The target was a DUF2470 domain-containing protein from an unclassified Picosynechococcus.

Target sequence: MSEIITSAVSDRICNHMNKDHGDAVLLYAKHFGQCHRAEAAKMLSLDETGMALEVTDTTGTEAVRIPFPKTLANAKEAHTVLVEMMQAAQGNPT

Starting antibody Fv, numbered sequentially along each chain: VH: QITLKESGPTLVKPTQTLTLTCTVSGFSLTKNSVHWIRQPPGKALEWLGVILPNDIKFYNAAFMSRLTITKDNSKNQVVLTMNNMDPVDTATYYCARISREFFVLDYWGQGTLVTVSS VL: DIQMTQSPSSLSASVGDRVTITCKASQDIYKYLAWYQQKPGKAPKLLIYDASNRFTGVPDRFSGSGYGTDFTFTISSLQPEDIATYFCQQSRKLPLTFGQGTKLEIK

Nothing was measured experimentally; all structures and effects on binding were computed predictions.

## Mutant 1

The predicted effect of mutating light-chain arginine 92 to threonine and leucine 96 to tyrosine was stronger binding. Leu96 had made no steady contact, whereas Tyr96 lay against target Thr58 and hydrogen-bonded to it. Position 92 stayed peripheral, while light-chain Tyr30 lost contact with target Thr94 and light-chain Ser91 lost its bond to target Arg37. The reach and hydroxyl of tyrosine plausibly explained the gain, although neither mutation was tested alone. Both entered the parent sequence.

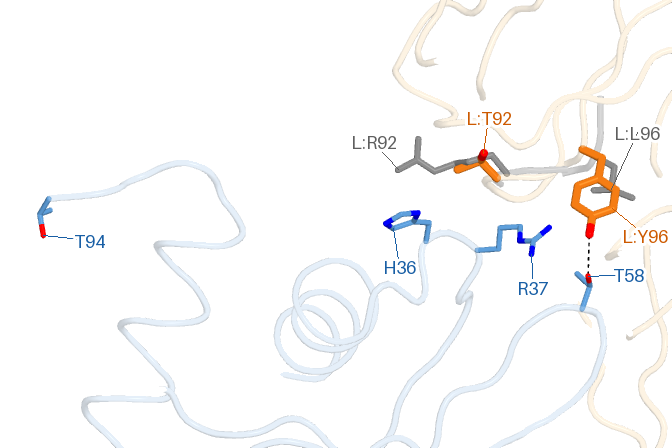
Light-chain arginine 92 to threonine and leucine 96 to tyrosine, with old side chains gray, new ones orange, and target His36, Arg37, Thr58 and Thr94 blue. The close-ups each come from a single predicted structure, whose polar contacts are dashed; the description keeps to bonds found in a majority of the models.

## Mutant 2

Given heavy-chain leucine 52 to phenylalanine, predicted binding dropped sharply. Leu52 had rested against target Thr58 and Gly60, and the mutant could not be placed reliably on the target. A rigid aromatic ring may have been too large for this site. Leucine was retained.

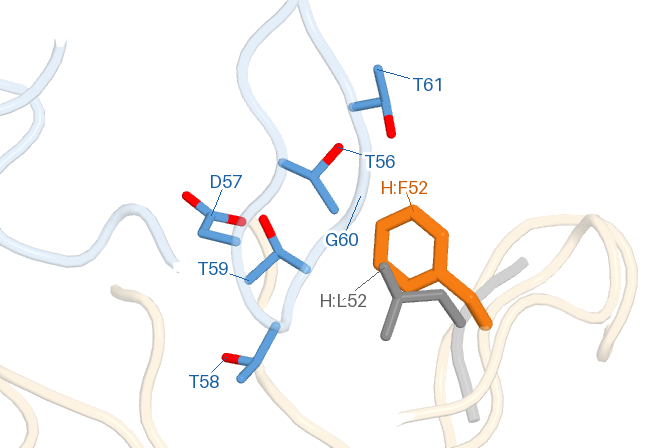
Heavy-chain leucine 52 to phenylalanine, overlaid on the parent pose beside target Thr56 to Thr61.

## Mutant 3

The light-chain leucine 94 to glycine mutant roughly kept its predicted affinity. Glycine preserved the backbone hydrogen bond to target Glu39 but gave up leucine's packing against Glu39 and Thr58. Heavy-chain Val50 gained contact with target Thr58, and heavy-chain Arg100 lost its bond to the target Thr59 backbone. The leucine side chain thus appeared dispensable, but the mutation was not adopted.

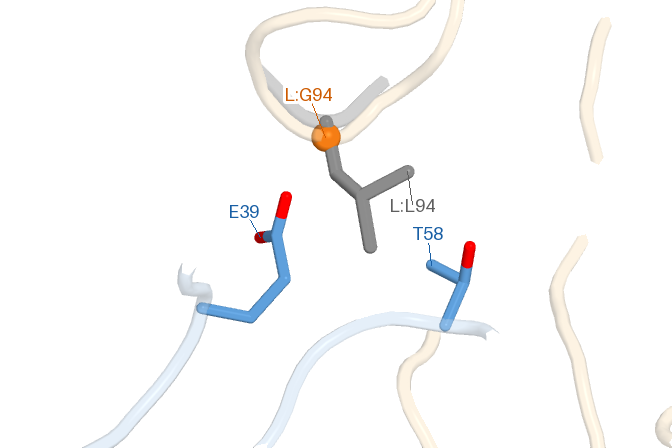
Light-chain leucine 94 to glycine, with target Glu39 and Thr58.

## Mutant 4

Mutating light-chain tyrosine 32 and tyrosine 96 to tryptophan gave a weaker predicted binder than the parent sequence. Trp32 still met target His36 and Arg37, and Trp96 still met Thr58, but the hydrogen bonds to His36 and Thr58 disappeared. Aromatic bulk apparently could not replace a hydroxyl at one or both sites, and the tyrosines stayed.

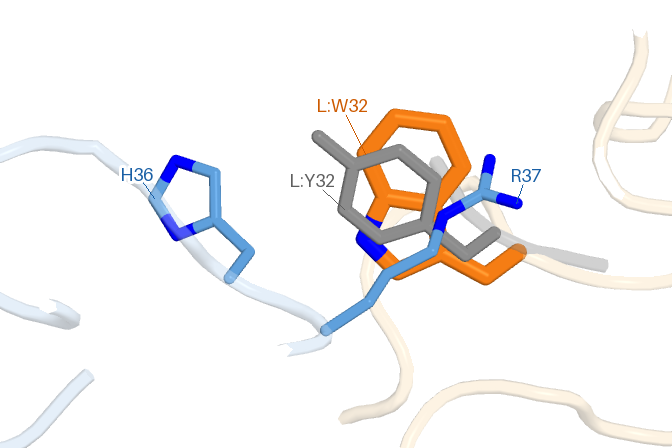
Light-chain tyrosine 32 to tryptophan, with target His36 and Arg37.

## Mutant 5

With heavy-chain phenylalanine 103 to tryptophan and light-chain threonine 92 to asparagine introduced, computed affinity fell steeply. Phe103 had lain against target Arg37, Asp57 and Thr59, while Thr92 only grazed the target. No dependable structure emerged, so crowding by the larger indole remained a conjecture. Neither mutation was kept.

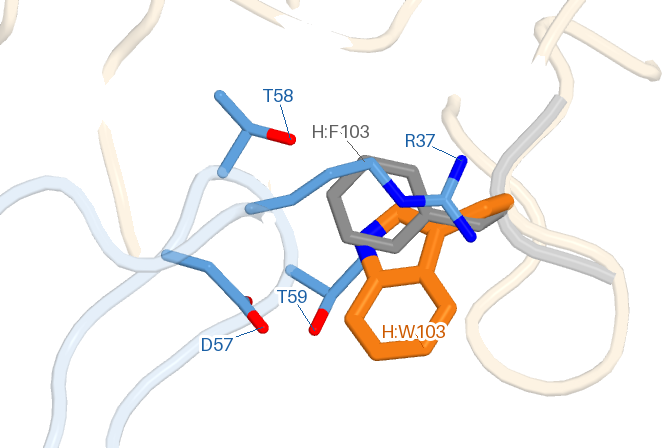
Heavy-chain phenylalanine 103 to tryptophan, with target Arg37, Asp57, Thr58 and Thr59.

## Mutant 6

After mutation of heavy-chain arginine 100 to asparagine and phenylalanine 103 to tyrosine, affinity was expected to stay about level. Tyr103 preserved the ring's contacts and added hydrogen bonds to target Asp57 and Thr59. The shorter Asn100, however, lost arginine's bond to the Thr59 backbone and scarcely reached that residue, from which heavy-chain Ile98 also withdrew. Gains and losses may have cancelled, and the parent sequence was unchanged.

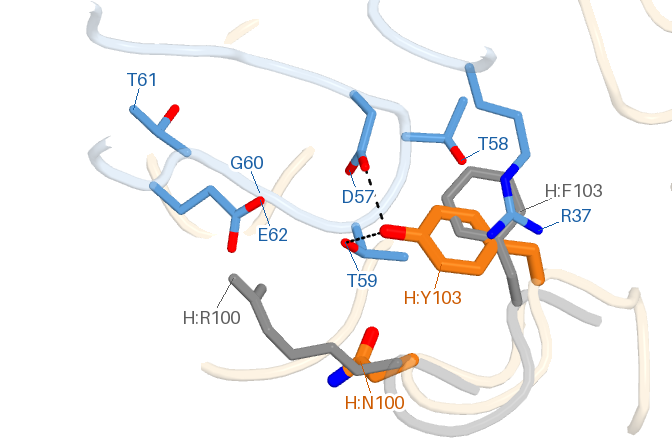
Heavy-chain arginine 100 to asparagine and phenylalanine 103 to tyrosine, with target Arg37 and Asp57 to Glu62.

## Mutant 7

The predicted effect of heavy-chain arginine 100 to methionine with light-chain threonine 92 to glutamine was that binding weakened. Met100 still touched target Thr59, but its side chain could not donate a hydrogen bond to that residue's backbone. Gln92 bonded to the backbone of target His36, which Thr92 had only brushed, yet this was evidently insufficient. The pair was discarded.

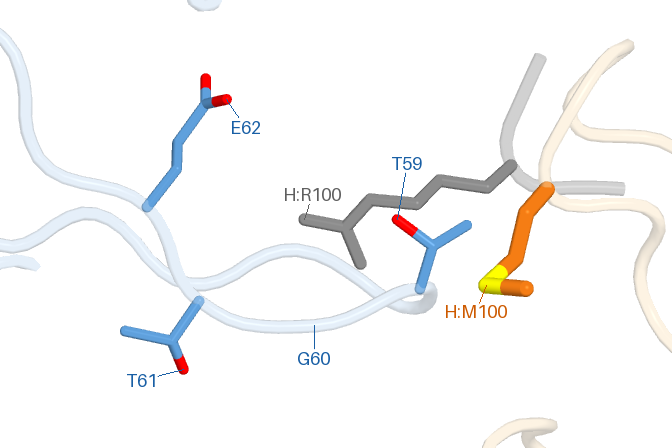
Heavy-chain arginine 100 to methionine, with target Thr59 to Glu62.

## Mutant 8

Given light-chain threonine 92 to asparagine and leucine 94 to threonine, modelled binding rose. Light-chain Thr94 kept the backbone bond and packing with target Glu39 and added a side-chain hydrogen bond to it, though it no longer reached Thr58. Asn92 remained marginal, and heavy-chain Arg100 lost its bond to the target Thr59 backbone. Pairing a hydroxyl with a carboxylate seemed the likelier source of improvement, and both mutations were carried forward.

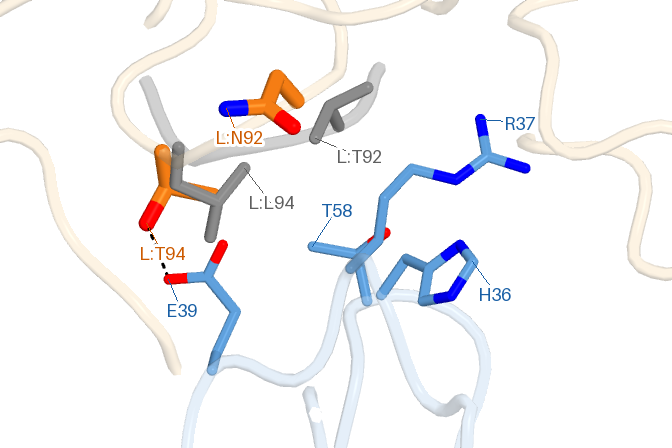
Light-chain threonine 92 to asparagine and leucine 94 to threonine, with target His36, Arg37, Glu39 and Thr58.

## Mutant 9

The light-chain aspartate 50 to proline mutant lost predicted affinity. Asp50 had lightly touched target Arg37, whereas proline made no lasting contact. Light-chain Tyr49 gained a hydrogen bond to Arg37, but light-chain Tyr32 lost its bond to target His36. Removing a negative charge near arginine, or constraining the loop, could have been responsible. Aspartate was retained.

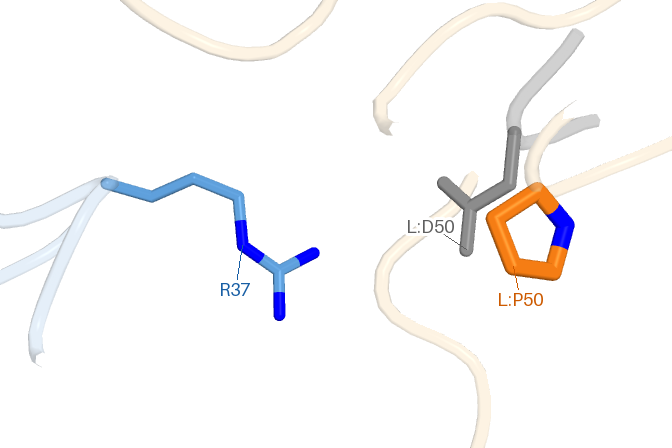
Light-chain aspartate 50 to proline, with target Arg37.

## Mutant 10

Heavy-chain isoleucine 56 to lysine with light-chain asparagine 92 to threonine gave a stronger predicted binder than the parent sequence. Lys56 leaned on target Thr56 as isoleucine had, the restored Thr92 remained peripheral, and heavy-chain Asn54 lost its hydrogen bond to target Thr61. These contacts did not explain the gain. Both mutations were adopted.

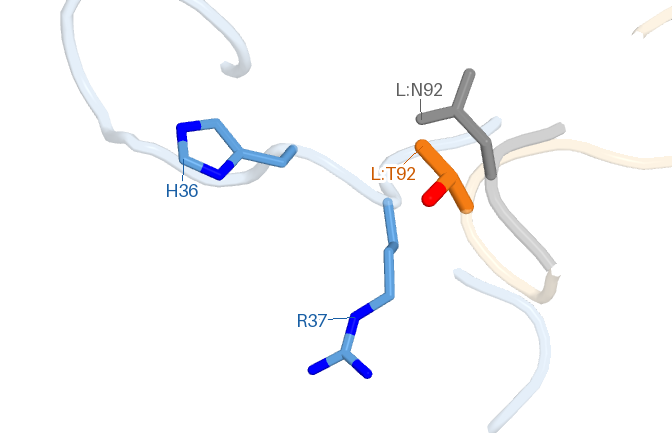
Light-chain asparagine 92 to threonine, with target His36 and Arg37.

## Mutant 11

With heavy-chain arginine 100 to asparagine and light-chain lysine 93 to arginine introduced, computed affinity held roughly steady. In this parent sequence Arg100 only skimmed target Thr59, as did asparagine, so there was probably little to lose. Lys93 had grazed target Glu39, while Arg93 sat near the like-charged target Lys30 without an evident net penalty. Neither mutation was carried forward.

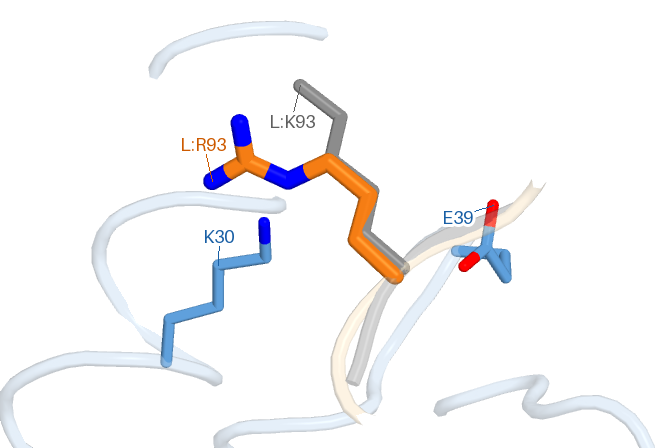
Light-chain lysine 93 to arginine, with target Lys30 and Glu39.

## Mutant 12

On mutation of heavy-chain leucine 52 and light-chain threonine 94 to arginine, affinity was expected to decrease greatly. Leu52 had contacted target Thr58 and light-chain Thr94 had bonded to target Glu39, but the mutant's binding mode was uncertain. Long, charged side chains may not have fitted one or both sites, despite the nearby glutamate. The parent sequence stood.

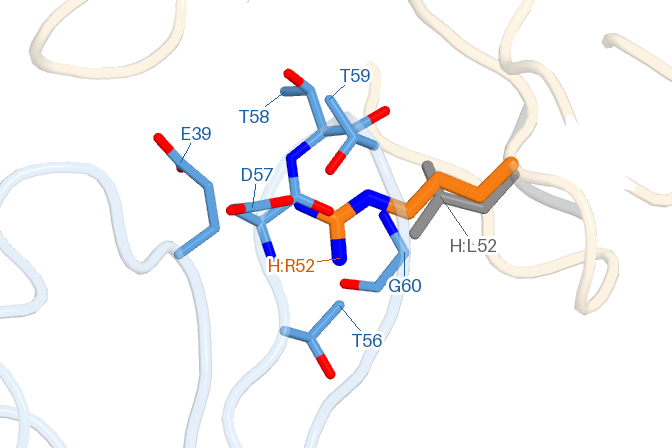
Heavy-chain leucine 52 to arginine, overlaid on the parent pose with target Glu39 and Thr56 to Gly60.

## Mutant 13

Heavy-chain phenylalanine 58 to arginine with light-chain threonine 94 to tyrosine made predicted binding much weaker. Both original residues had pressed against target Glu39, and Phe58 also against target Thr56. The mutant could not be positioned with confidence, so lost aromatic packing and excess bulk at position 94 were only possible causes. Both mutations were rejected.

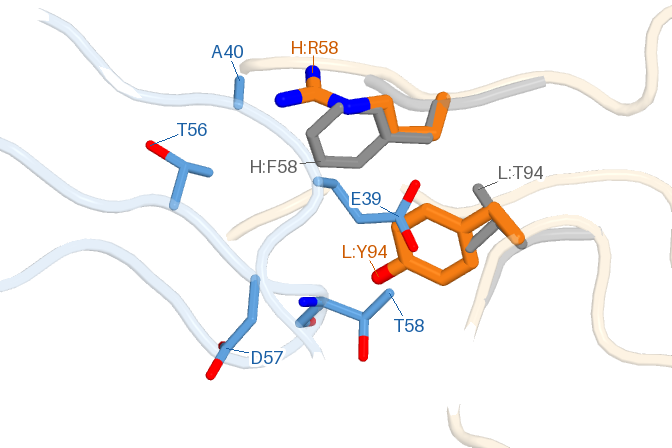
Heavy-chain phenylalanine 58 to arginine and light-chain threonine 94 to tyrosine, overlaid on the parent pose with target Glu39, Ala40 and Thr56 to Thr58.

## Mutant 14

Given heavy-chain phenylalanine 102 to proline, predicted binding rose. Phe102 had hardly reached target Arg37, and proline made no steady contact of its own. However, heavy-chain Arg100 gained a hydrogen bond to target Thr59, and light-chain Tyr30 regained contact with target Thr94. Proline may have acted indirectly, holding CDR-H3 in a favorable shape. It joined the parent sequence.

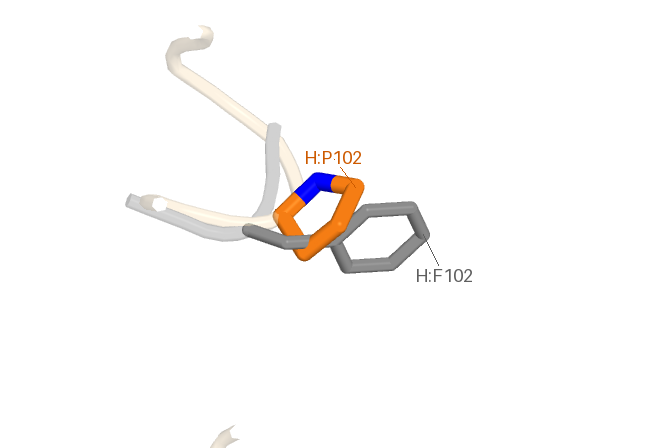
Heavy-chain phenylalanine 102 to proline, with no target residue near enough to be drawn.

## Mutant 15

The heavy-chain serine 33 to tyrosine mutant suffered a large loss of predicted affinity. Ser33 had hydrogen-bonded to the backbone of target Thr58, whereas tyrosine lay against Thr59. Heavy-chain His35 lost contact with Thr58, and heavy-chain Ile98 and Arg100 lost packing and a hydrogen bond, respectively, at Thr59. Although heavy-chain Phe58 gained contact with target Asp57 and Thr58, the large tyrosine ring appeared to have unseated this target loop. Serine was kept.

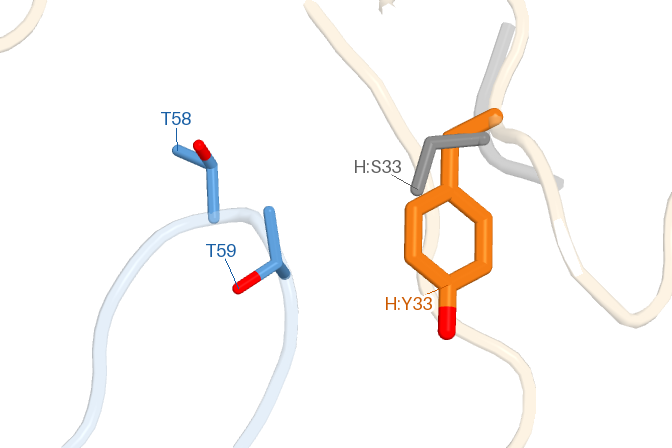
Heavy-chain serine 33 to tyrosine, with the parent binder overlaid on the new pose beside target Thr58 and Thr59.

## Mutant 16

Heavy-chain phenylalanine 58 to leucine with heavy-chain arginine 100 to threonine gave a weaker predicted binder than the parent sequence. Leu58 still met target Glu39 but no longer Thr56, and Thr100 touched target Thr59 without arginine's hydrogen bonds. Either shortened side chain could have accounted for the decline, and neither was adopted.

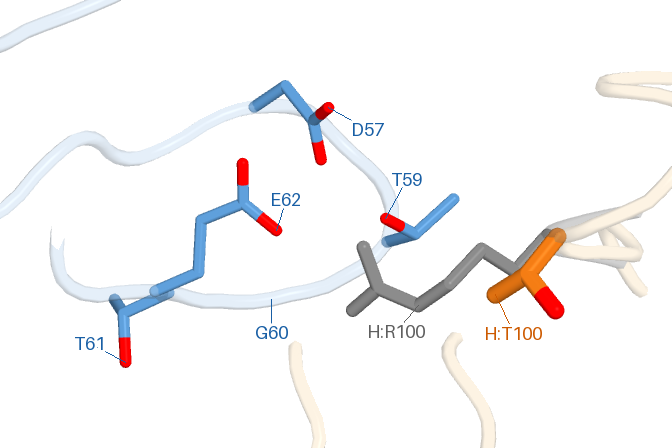
Heavy-chain arginine 100 to threonine, with target Asp57 and Thr59 to Glu62.

## The resulting design and the target's preferences

Mutant 14 was the best design, with a confidently modelled interface and far stronger predicted binding than the start. It differed from the start by heavy-chain Lys56 and Pro102 and light-chain Thr92, Thr94 and Tyr96.

Final sequence: VH: QITLKESGPTLVKPTQTLTLTCTVSGFSLTKNSVHWIRQPPGKALEWLGVILPNDKKFYNAAFMSRLTITKDNSKNQVVLTMNNMDPVDTATYYCARISREPFVLDYWGQGTLVTVSS VL: DIQMTQSPSSLSASVGDRVTITCKASQDIYKYLAWYQQKPGKAPKLLIYDASNRFTGVPDRFSGSGYGTDFTFTISSLQPEDIATYFCQQSTKTPYTFGQGTKLEIK

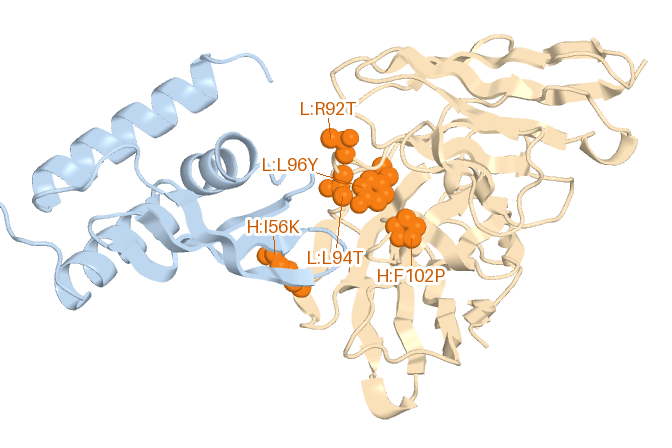
The final complex, with the target pale blue, the binder pale orange and side chains differing from the start as orange spheres.

The predictions favored a close fit around the target loop bearing Thr58 and Thr59. At Thr58, the small heavy-chain Ser33 and light-chain Tyr96 supplied hydrogen bonds, with packing from heavy-chain His35, Val50 and Leu52. At Thr59, heavy-chain Ile98 and Phe103 provided nonpolar surface and Arg100 a long hydrogen-bond donor, although asparagine was tolerated there in paired mutations. Proline was preferred to phenylalanine at heavy-chain position 102, possibly for loop shape.

Beside this loop, the predictions favored a small hydroxyl-bearing residue at light-chain position 94 for target Glu39, an aromatic ring at heavy-chain position 58 spanning target Glu39 and Thr56, and light-chain Tyr32 against target His36 and Arg37, with light-chain Tyr30 alongside.

They most clearly disfavored aromatic bulk at heavy-chain positions 33 and 52, and to a lesser degree proline at light-chain position 50. On the weaker evidence of paired mutations, they also argued against tryptophan at the aromatic contacts tested, arginine at heavy-chain positions 52 and 58, methionine or threonine at heavy-chain position 100, and arginine or tyrosine at light-chain position 94.